User: A loop tyrosine stands out among the small polar residues of this site on the protease stability complex PrcB-like protein from Marinifilum. How does my 67-residue minibinder meet it?

Target: MKQLKLVLILLLVTFLGCNDEDMSQLETNIDYIEIAKSALYGNGEEGISQSNMVIRNETDWEKLKNQMDSYNDVTDNFNETDIDFDANILIAVFLEIKRNGYEVNIKKVTQTENIVSVSTTENAFMSSVICQPFCIIKIPKTEKNITFE

Starting binder: EEYRVFLFPAKKRKKKGGDSDDEYYKDYGKLPKNPTPEQEAQFQQAKQQFEDFARQNGYEFYENLLQ

Structure prediction before any mutation:
């Protein structure tokens, strides 16, 4: 009797521990398309701060492209420059200005029921250029909150 | 025992001065004769960045290997 009651309590506690928040933490990968991985070489003249951006419409995308192209011809070799924002959004990561060679990479993009999580890595290498590294990716359109790790 | 690699932009397109001025060449430093895969990756990343830099600034460049 006592042992049976203890087992039932443990089973009940286990079920209560599996609430909606636990179910929402199931994590899956999101496939993404690299739009660009490069750097700005204007030593800050482009006016783009270190930032993580989510771009959801053509107006904001054109504004960013114009900023990137304000000093040099940056966007000419992007993999895509015309984006269907009915089906997609962009994620852009701009690092601070570096005095060494740096590149920023997307490590992974994952989602739960409630959020999309973007993880990046920075890789340093020996180079004498002053640069502001950036990476821009395209993912399927989502209304979930985008977070950066 | 080491190689030096220089890149010479053929032509400056536009920009006010800087330390290397607008006639850029870069010394990628020393690459050993038998580099490890990591050293080779480091060199290739630096070269790619310099090529990207040159393209964005409207430079053409040549690669010379000083031995």
């Amino acid at each position: 009797m006592k042992q049976l009651k203890l087992v039932l309590i443990l089973l009940l506690v286990t079920f209560l521990g599996c609430n909606d928040e636990d179910m929402s933490q199931l994590e899956t990968n999101i496939d993404y398309i690299e739009i660009a991985k490069s750097a700005l070489y204007g030593n800050g003249e482009e006016g783009i701060s270190q930032s993580n951006m989510v771009i959801r419409n053509e107006t904001d995308w054109e504004k960013l492209k114009n900023q990137m192209d304000s000093y040099n011809d940056v966007t000419d070799n992007f993999n895509e420059t015309d984006i269907d924002f009915d089906a997609n959004i962009l994620i852009a990561v701009f690092l601070e200005i570096k005095r060494n060679g740096y590149e920023v990479n997307i490590k992974k993009v994952t989602q739960t029921e409630n959020i999309v999580s973007v993880s990046t890595t920075e890789n340093a290498f020996m180079s004498s250029v002053i640069c502001q590294p950036f990476c821009i990716i395209k993912i399927p359109k989502t209304e979930k909150n985008i977070t950066f790790e | 025992e080491e190689y030096r690699v220089f890149l010479f932009p053929a032509k400056k397109r536009k920009k006010k001065g800087g330390d290397s001025d607008d006639e850029y060449y870069k010394d990628y430093g020393k690459l050993p004769k038998n580099p490890t895969p990591e050293q080779e990756a480091q060199f290739q990343q630096a070269k790619q960045q310099f090529e990207d830099f040159a393209r964005q600034n409207g430079y053409e460049f040549y690669e010379n290997l000083l031995q």

Expert: All structures and binding effects here are computed predictions, not laboratory measurements. That tyrosine is target Tyr41, and the binder's helix meets it with Gln49, Asp52, Phe53 and Gln56. Earlier turns of the helix rest against target Phe125.

User: What does Gln56Asn + Asn57Met do?

Expert: Binder Gln56 hydrogen-bonds to target Ser38 and the Ala39 and Asp73 backbones, nestling against Tyr41, Asn72 and Val74; binder Asn57 grazes target Tyr41 and Asn72. The calculation strongly disfavors the pair. No reliable binding mode emerges. Asparagine keeps the amide but may be too short to place it.

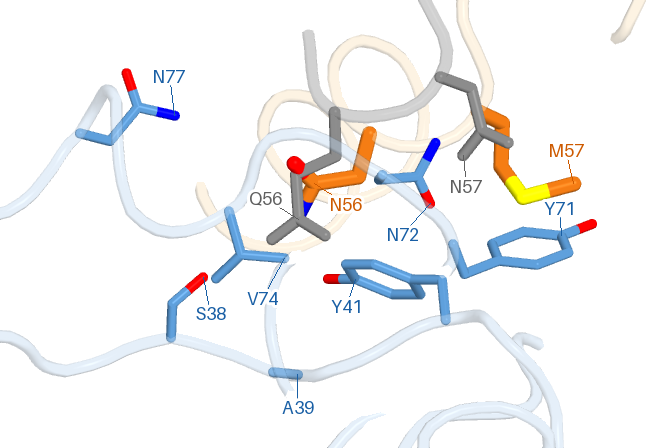
Gln56Asn + Asn57Met near target Ser38, Tyr41 and Asn72, with old side chains gray, new ones orange and target residues blue. Only one of the repeated predictions is pictured each time, with dashes for its possible hydrogen bonds; the description keeps to bonds found in a majority of the models.

User: And Ala46Leu + Phe53Trp?

Expert: On the binder's helix, Ala46 touches target Phe125, and Phe53 touches target Tyr41 and Val129. Predicted affinity falls sharply. The binder's placement becomes uncertain, perhaps because larger side chains crowd this face.

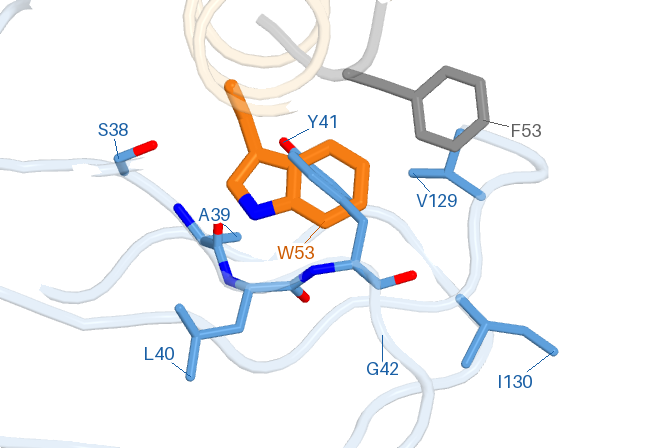
Phe53Trp overlaid on the earlier pose, near target Tyr41 and Val129.

User: What about Arg13Ile + Gln42Met?

Expert: Binder loop residue Arg13 forms a salt bridge with target Asp73. Gln42, on the helix, lies against target Phe125 and hydrogen-bonds to the Ala124 and Met126 backbones. This variant scores below the start. It has no dependable pose, plausibly because neither nonpolar replacement can supply those polar bonds.

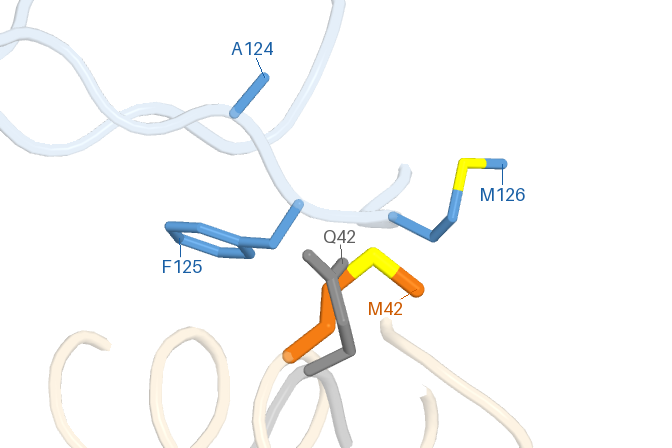
Gln42Met overlaid on the earlier pose, beside target Ala124, Phe125 and Met126.

User: How does Arg13Tyr + Gln42Leu compare?

Expert: It replaces the same partners of target Asp73 and the Phe125 segment, and is predicted to destabilize the complex greatly. The new contacts are uncertain, but leucine, like methionine, lacks an amide to offer the target backbone.

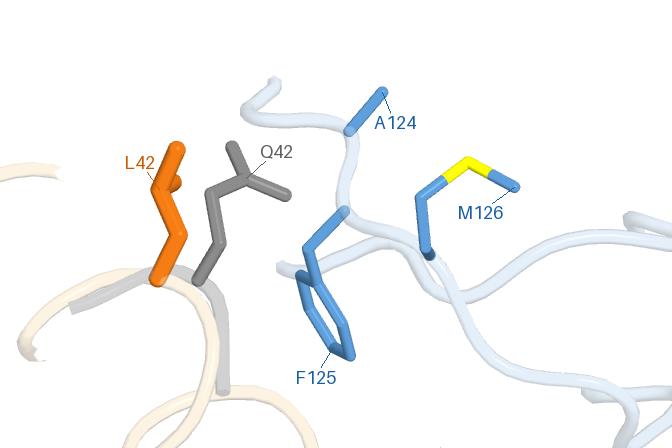
Gln42Leu overlaid on the earlier pose, beside target Ala124, Phe125 and Met126.

User: What happens with Ala46Ile + Gln56Leu?

Expert: Binder Ala46 rests on target Phe125, while Gln56 bonds to target Ser38 and Ala39. The trial scores far below the start, with no trustworthy pose. Leucine approximates glutamine's size, so lost hydrogen bonding may matter, as may crowding by isoleucine.

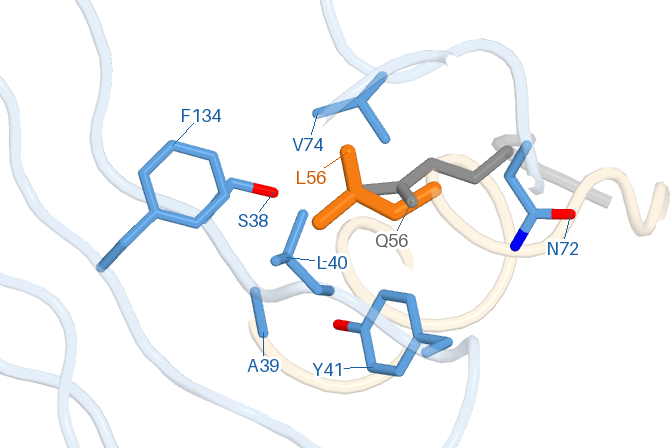
Gln56Leu overlaid on the earlier pose, near target Ser38, Ala39 and Tyr41.

User: And Gln42Met + Gln56Trp?

Expert: These binder glutamines bond to target backbone at opposite ends of the site, around Phe125 and Ala39. Predicted affinity falls steeply. The binder finds no clear position, possibly because both polar anchors are gone.

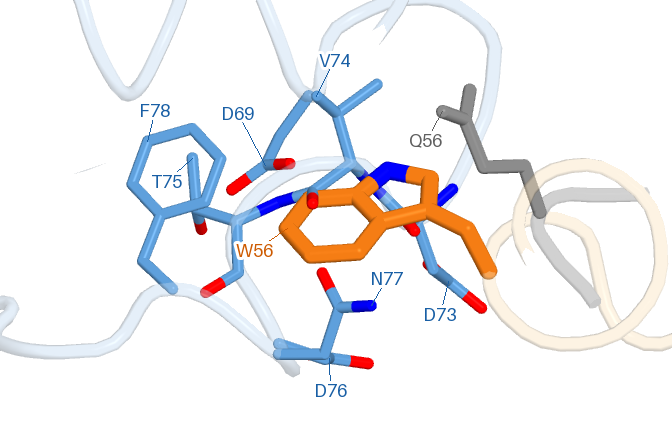
Gln56Trp overlaid on the earlier pose, near target Asp73, Val74 and Asn77.

User: How does Arg13Glu + Phe53Tyr fare?

Expert: Binder Arg13 pairs with target Asp73, and binder Phe53 leans on target Tyr41 and Val129. The variant scores below the start, and its placement is unclear. Glutamate may repel Asp73, while tyrosine's added hydroxyl may suit a largely nonpolar contact poorly.

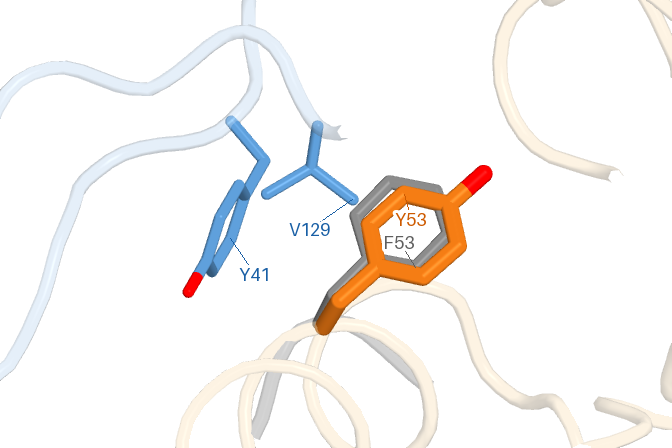
Phe53Tyr beside target Tyr41 and Val129.

User: What of Ala46Val + Gln56Met?

Expert: Binder Ala46 meets target Phe125, and Gln56 fits among target Ser38, Tyr41 and Val74. The pair is heavily disfavored by the calculation. Its pose is unresolved; flexibility may not compensate for methionine's missing amide, though valine could also be responsible.

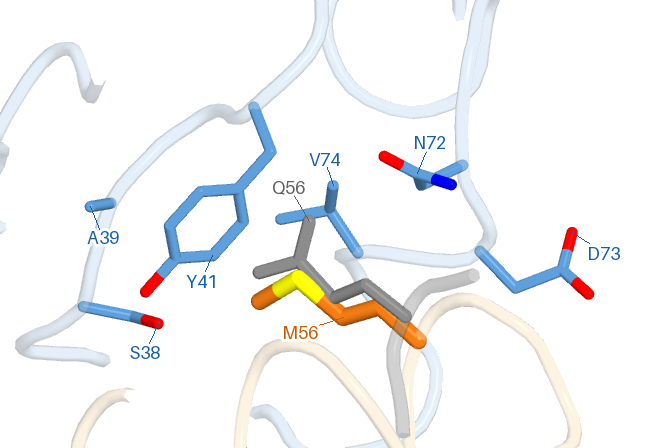
Gln56Met near target Ser38, Ala39 and Tyr41.

User: And Gly29His + Asn57Gly?

Expert: Gly29, on the binder's second strand, has no lasting target contact, and binder Asn57 brushes target Tyr41 and Asn72. The pair is favored by the calculation, and both edits carry forward as the current lead. His29 hydrogen-bonds to the target Met126 backbone and rests on Ser127, while binder Asp27 gains hydrogen bonds to target Ser127 and Ser128. Binder Gln42 loses its bond to Met126, and Gln49 lets go of Ser127 and Val129. Engaging the strand with this target loop probably outweighs those losses, though neither edit can be credited alone.

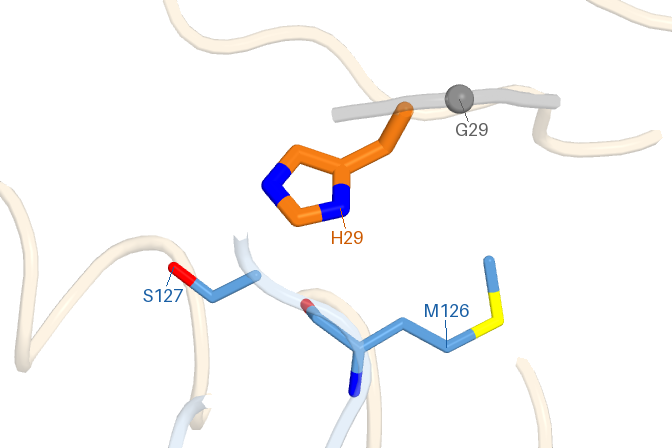
Gly29His beside target Met126 and Ser127.

User: What does Lys14Ile + Gln49Asn do?

Expert: Binder loop residue Lys14 has no regular partner on the target. Binder Gln49 now makes backbone hydrogen bonds with target Tyr41 and Tyr102 and lies against Tyr41, Phe125 and Cys131. The trial scores below the current lead. Asn49 keeps only the Phe125 contact, and elsewhere hydrogen bonds to target Asn123 and Tyr41 disappear, despite new packing on Met126 and Val129. The shorter side chain probably cannot span this part of the site.

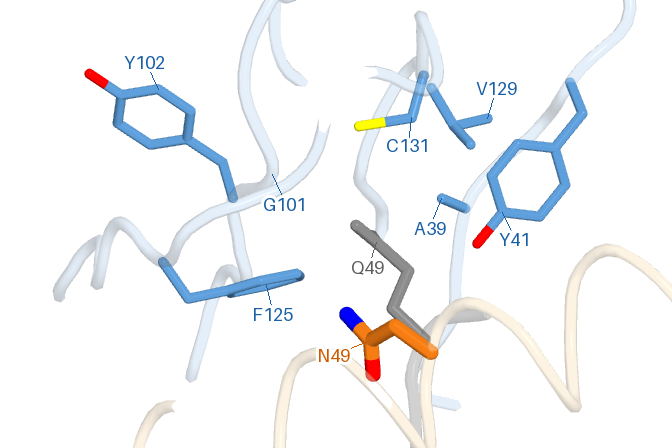
Gln49Asn among target Tyr41, Tyr102, Phe125 and Cys131.

User: What about Pro9Val + Tyr28Glu?

Expert: These sit on the binder's first and second strands, and neither consistently touches the target. Predicted affinity rises sharply, so both edits join the current lead. The new residues make no lasting target contact either. Binder Arg55 gains a salt bridge with target Asp76, while binder His29 and Gln45 lose contacts with target Ser127 and Glu103, respectively. Those shifts hardly explain so large a gain. Valine suits a strand better than proline, so a steadier fold is one possibility, but Glu28 may contribute too.

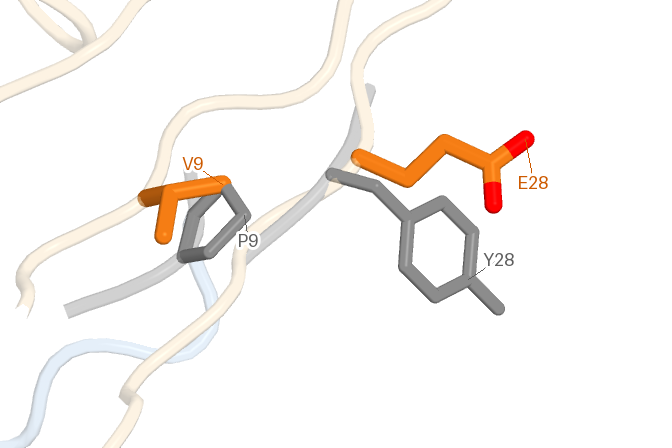
Pro9Val + Tyr28Glu, with no target residue near enough to be drawn.

User: And Lys11Arg + Gly57Asn?

Expert: Lys11, on the binder's first strand, has no persistent target contact, and binder Gly57 skims target Asn72. The calculation disfavors the pair. The restored Asn57 hydrogen-bonds to Asn72, and Arg11 finds no partner on the target. The contacts don't explain the decline; an added hydrogen bond need not improve a design.

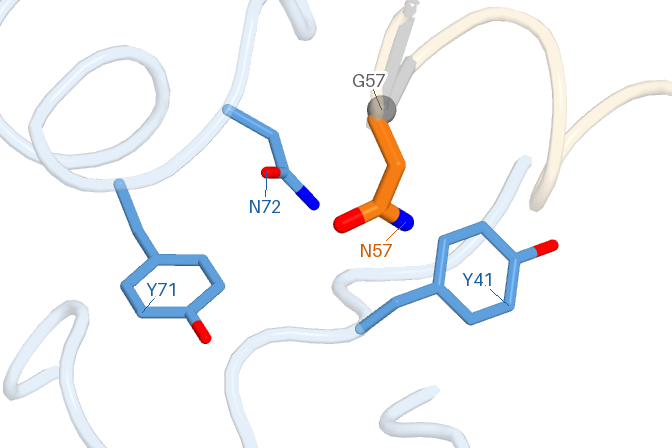
Gly57Asn near target Tyr41, Tyr71 and Asn72.

User: What happens with Asp27Leu + Gln45Glu?

Expert: Binder Asp27 hydrogen-bonds to target Ser127 and Ser128. On the helix, Gln45 bonds to target Asn123 and rests on Phe125. The edits are predicted to destabilize the complex severely. The binder adopts a different pose, with Leu27 just grazing target Val129 and Glu45 making no lasting contact. Leucine cannot accept the serines' hydrogen bonds, and glutamate may be repelled by nearby target Glu103; either could unseat the binder.

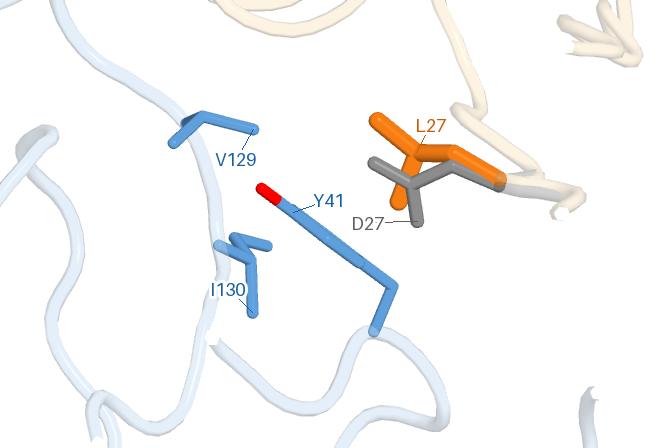
Asp27Leu near target Tyr41, Val129 and Ile130, with the old binder overlaid on the new pose.

User: How does Asp52Met + Arg55Lys fare?

Expert: Binder Asp52 hydrogen-bonds to target Ser38 and Tyr41. Binder Arg55 pairs with target Asp76 and bonds to Asn77 and the Asp73 backbone. Predicted affinity falls. Met52 merely lies against Asn77, Lys55 keeps only its Asn77 contacts, and binder Gln49 slips off target Cys131. Methionine is probably a poor partner for the hydroxyls, and lysine's charge seems not to replace arginine's broad, multiply bonding head.

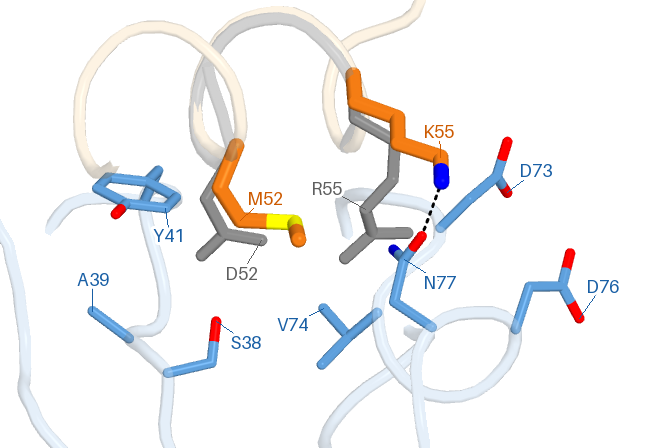
Asp52Met + Arg55Lys near target Ser38, Tyr41, Asp76 and Asn77.

User: And Asp27Tyr + Phe50Leu?

Expert: Binder Asp27 holds target Ser127 and Ser128, while Phe50, on the helix, touches target Val129. This variant scores below the current lead. Leu50 keeps that contact, and Tyr27 lies on Ser128 and Val129 without hydrogen bonding. Binder Gln42 and Gln49 regain bonds to target Ala124 and Ser127, respectively, apparently without making up the difference. Both trials at position 27 suggest that the serine loop prefers a compact acceptor, although neither isolates the edit.

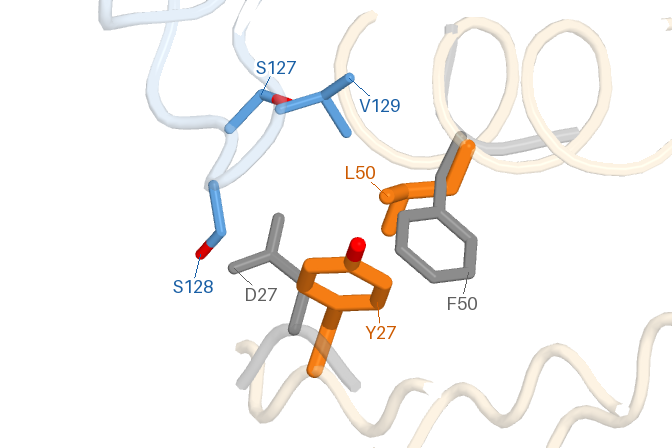
Asp27Tyr + Phe50Leu beside target Ser127, Ser128 and Val129.

User: What about Gln49Arg + Asp52Ser?

Expert: Binder Gln49 fits among target Tyr41, Tyr102, Phe125 and Cys131, and binder Asp52 bonds to target Ser38 and Tyr41. The pair is strongly disfavored by the calculation, and no convincing pose appears. Arginine may be too bulky for that space, and serine too short to reach both hydroxyls.

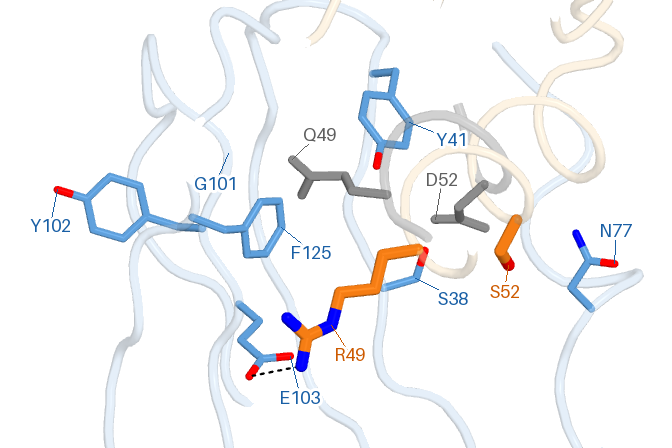
Gln49Arg + Asp52Ser near target Ser38, Tyr41, Tyr102 and Phe125.

User: How does Gln49Arg + Asp52Trp compare?

Expert: The same two partners of target Tyr41 are replaced, and predicted affinity falls far below that of the current lead. The pose is again uncertain. Arginine is the shared suspect, but both variants also remove the aspartate's carboxylate, so the causes cannot be separated.

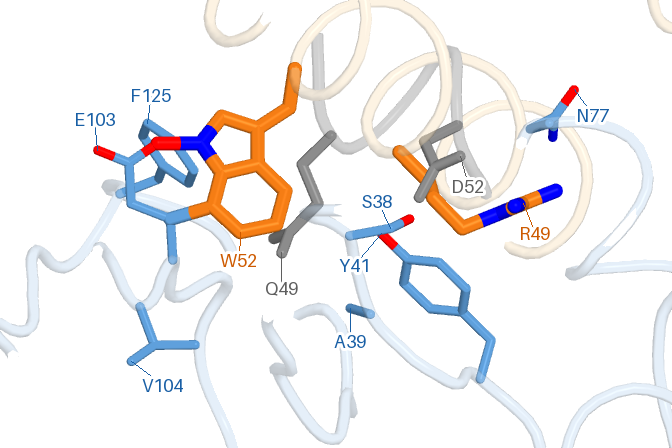
Gln49Arg + Asp52Trp near target Ser38, Tyr41, Glu103 and Phe125.

User: And Phe53Met + Gln56Tyr?

Expert: Binder Phe53 now leans on target Tyr41 alone, while Gln56 bonds to target Ser38, Ala39 and Asp73. The trial scores far below the current lead. Met53 touches Tyr41 and Val129. Tyr56 keeps a Ser38 bond and packs widely, but loses the bonds to the Ala39 and Asp73 backbones. Binder Gln49 and Asp52 also lose some contact with Tyr41, suggesting that broad packing does not replace a precise polar fit.

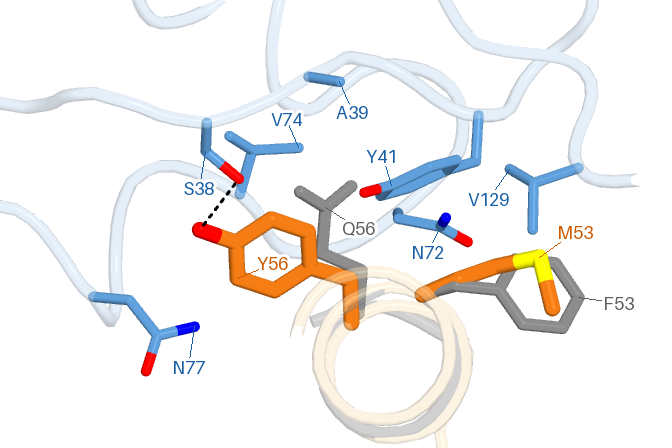
Phe53Met + Gln56Tyr among target Ser38, Ala39, Tyr41 and Val129.

User: Which design comes out best, and what does this target want?

Expert: The best carries Pro9Val + Tyr28Glu + Gly29His + Asn57Gly. It scores far above the start, with a confidently predicted interface.

Final binder: EEYRVFLFVAKKRKKKGGDSDDEYYKDEHKLPKNPTPEQEAQFQQAKQQFEDFARQGGYEFYENLLQ

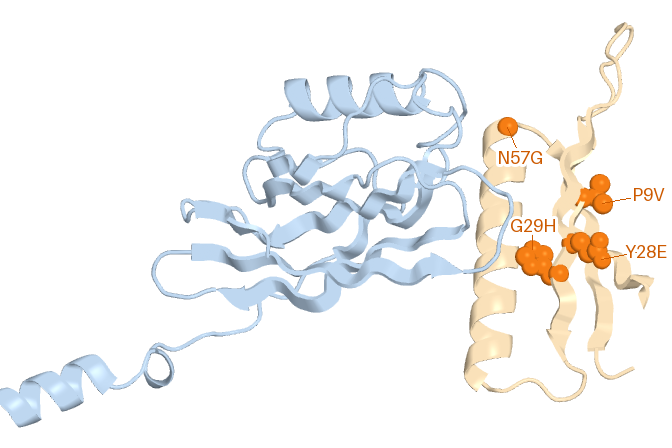
The whole final complex, with the target pale blue, the binder pale orange and side chains that differ from the start as orange spheres.

The predictions favor a helix that surrounds target Tyr41 with well-fitted, mostly polar side chains: glutamines at binder positions 49 and 56 to reach target backbone, aspartate at 52 for target Ser38 and Tyr41, and phenylalanine at 53 against the ring. Binder Arg55 suits the acidic target loop around Asp76. Binder Gln42, Gln45 and a small Ala46 cover target Phe125, Phe50 meets target Val129, and Asp27 holds the target's serine loop.

They disfavor variants that shorten the central glutamines, trade hydrogen-bonding groups for hydrophobic bulk, enlarge binder Ala46 or replace Arg13. Because the edits come in pairs, each single-position preference is an inference. The predicted gains come from keeping the central contact residues and changing the supporting strands and the edge of the interface.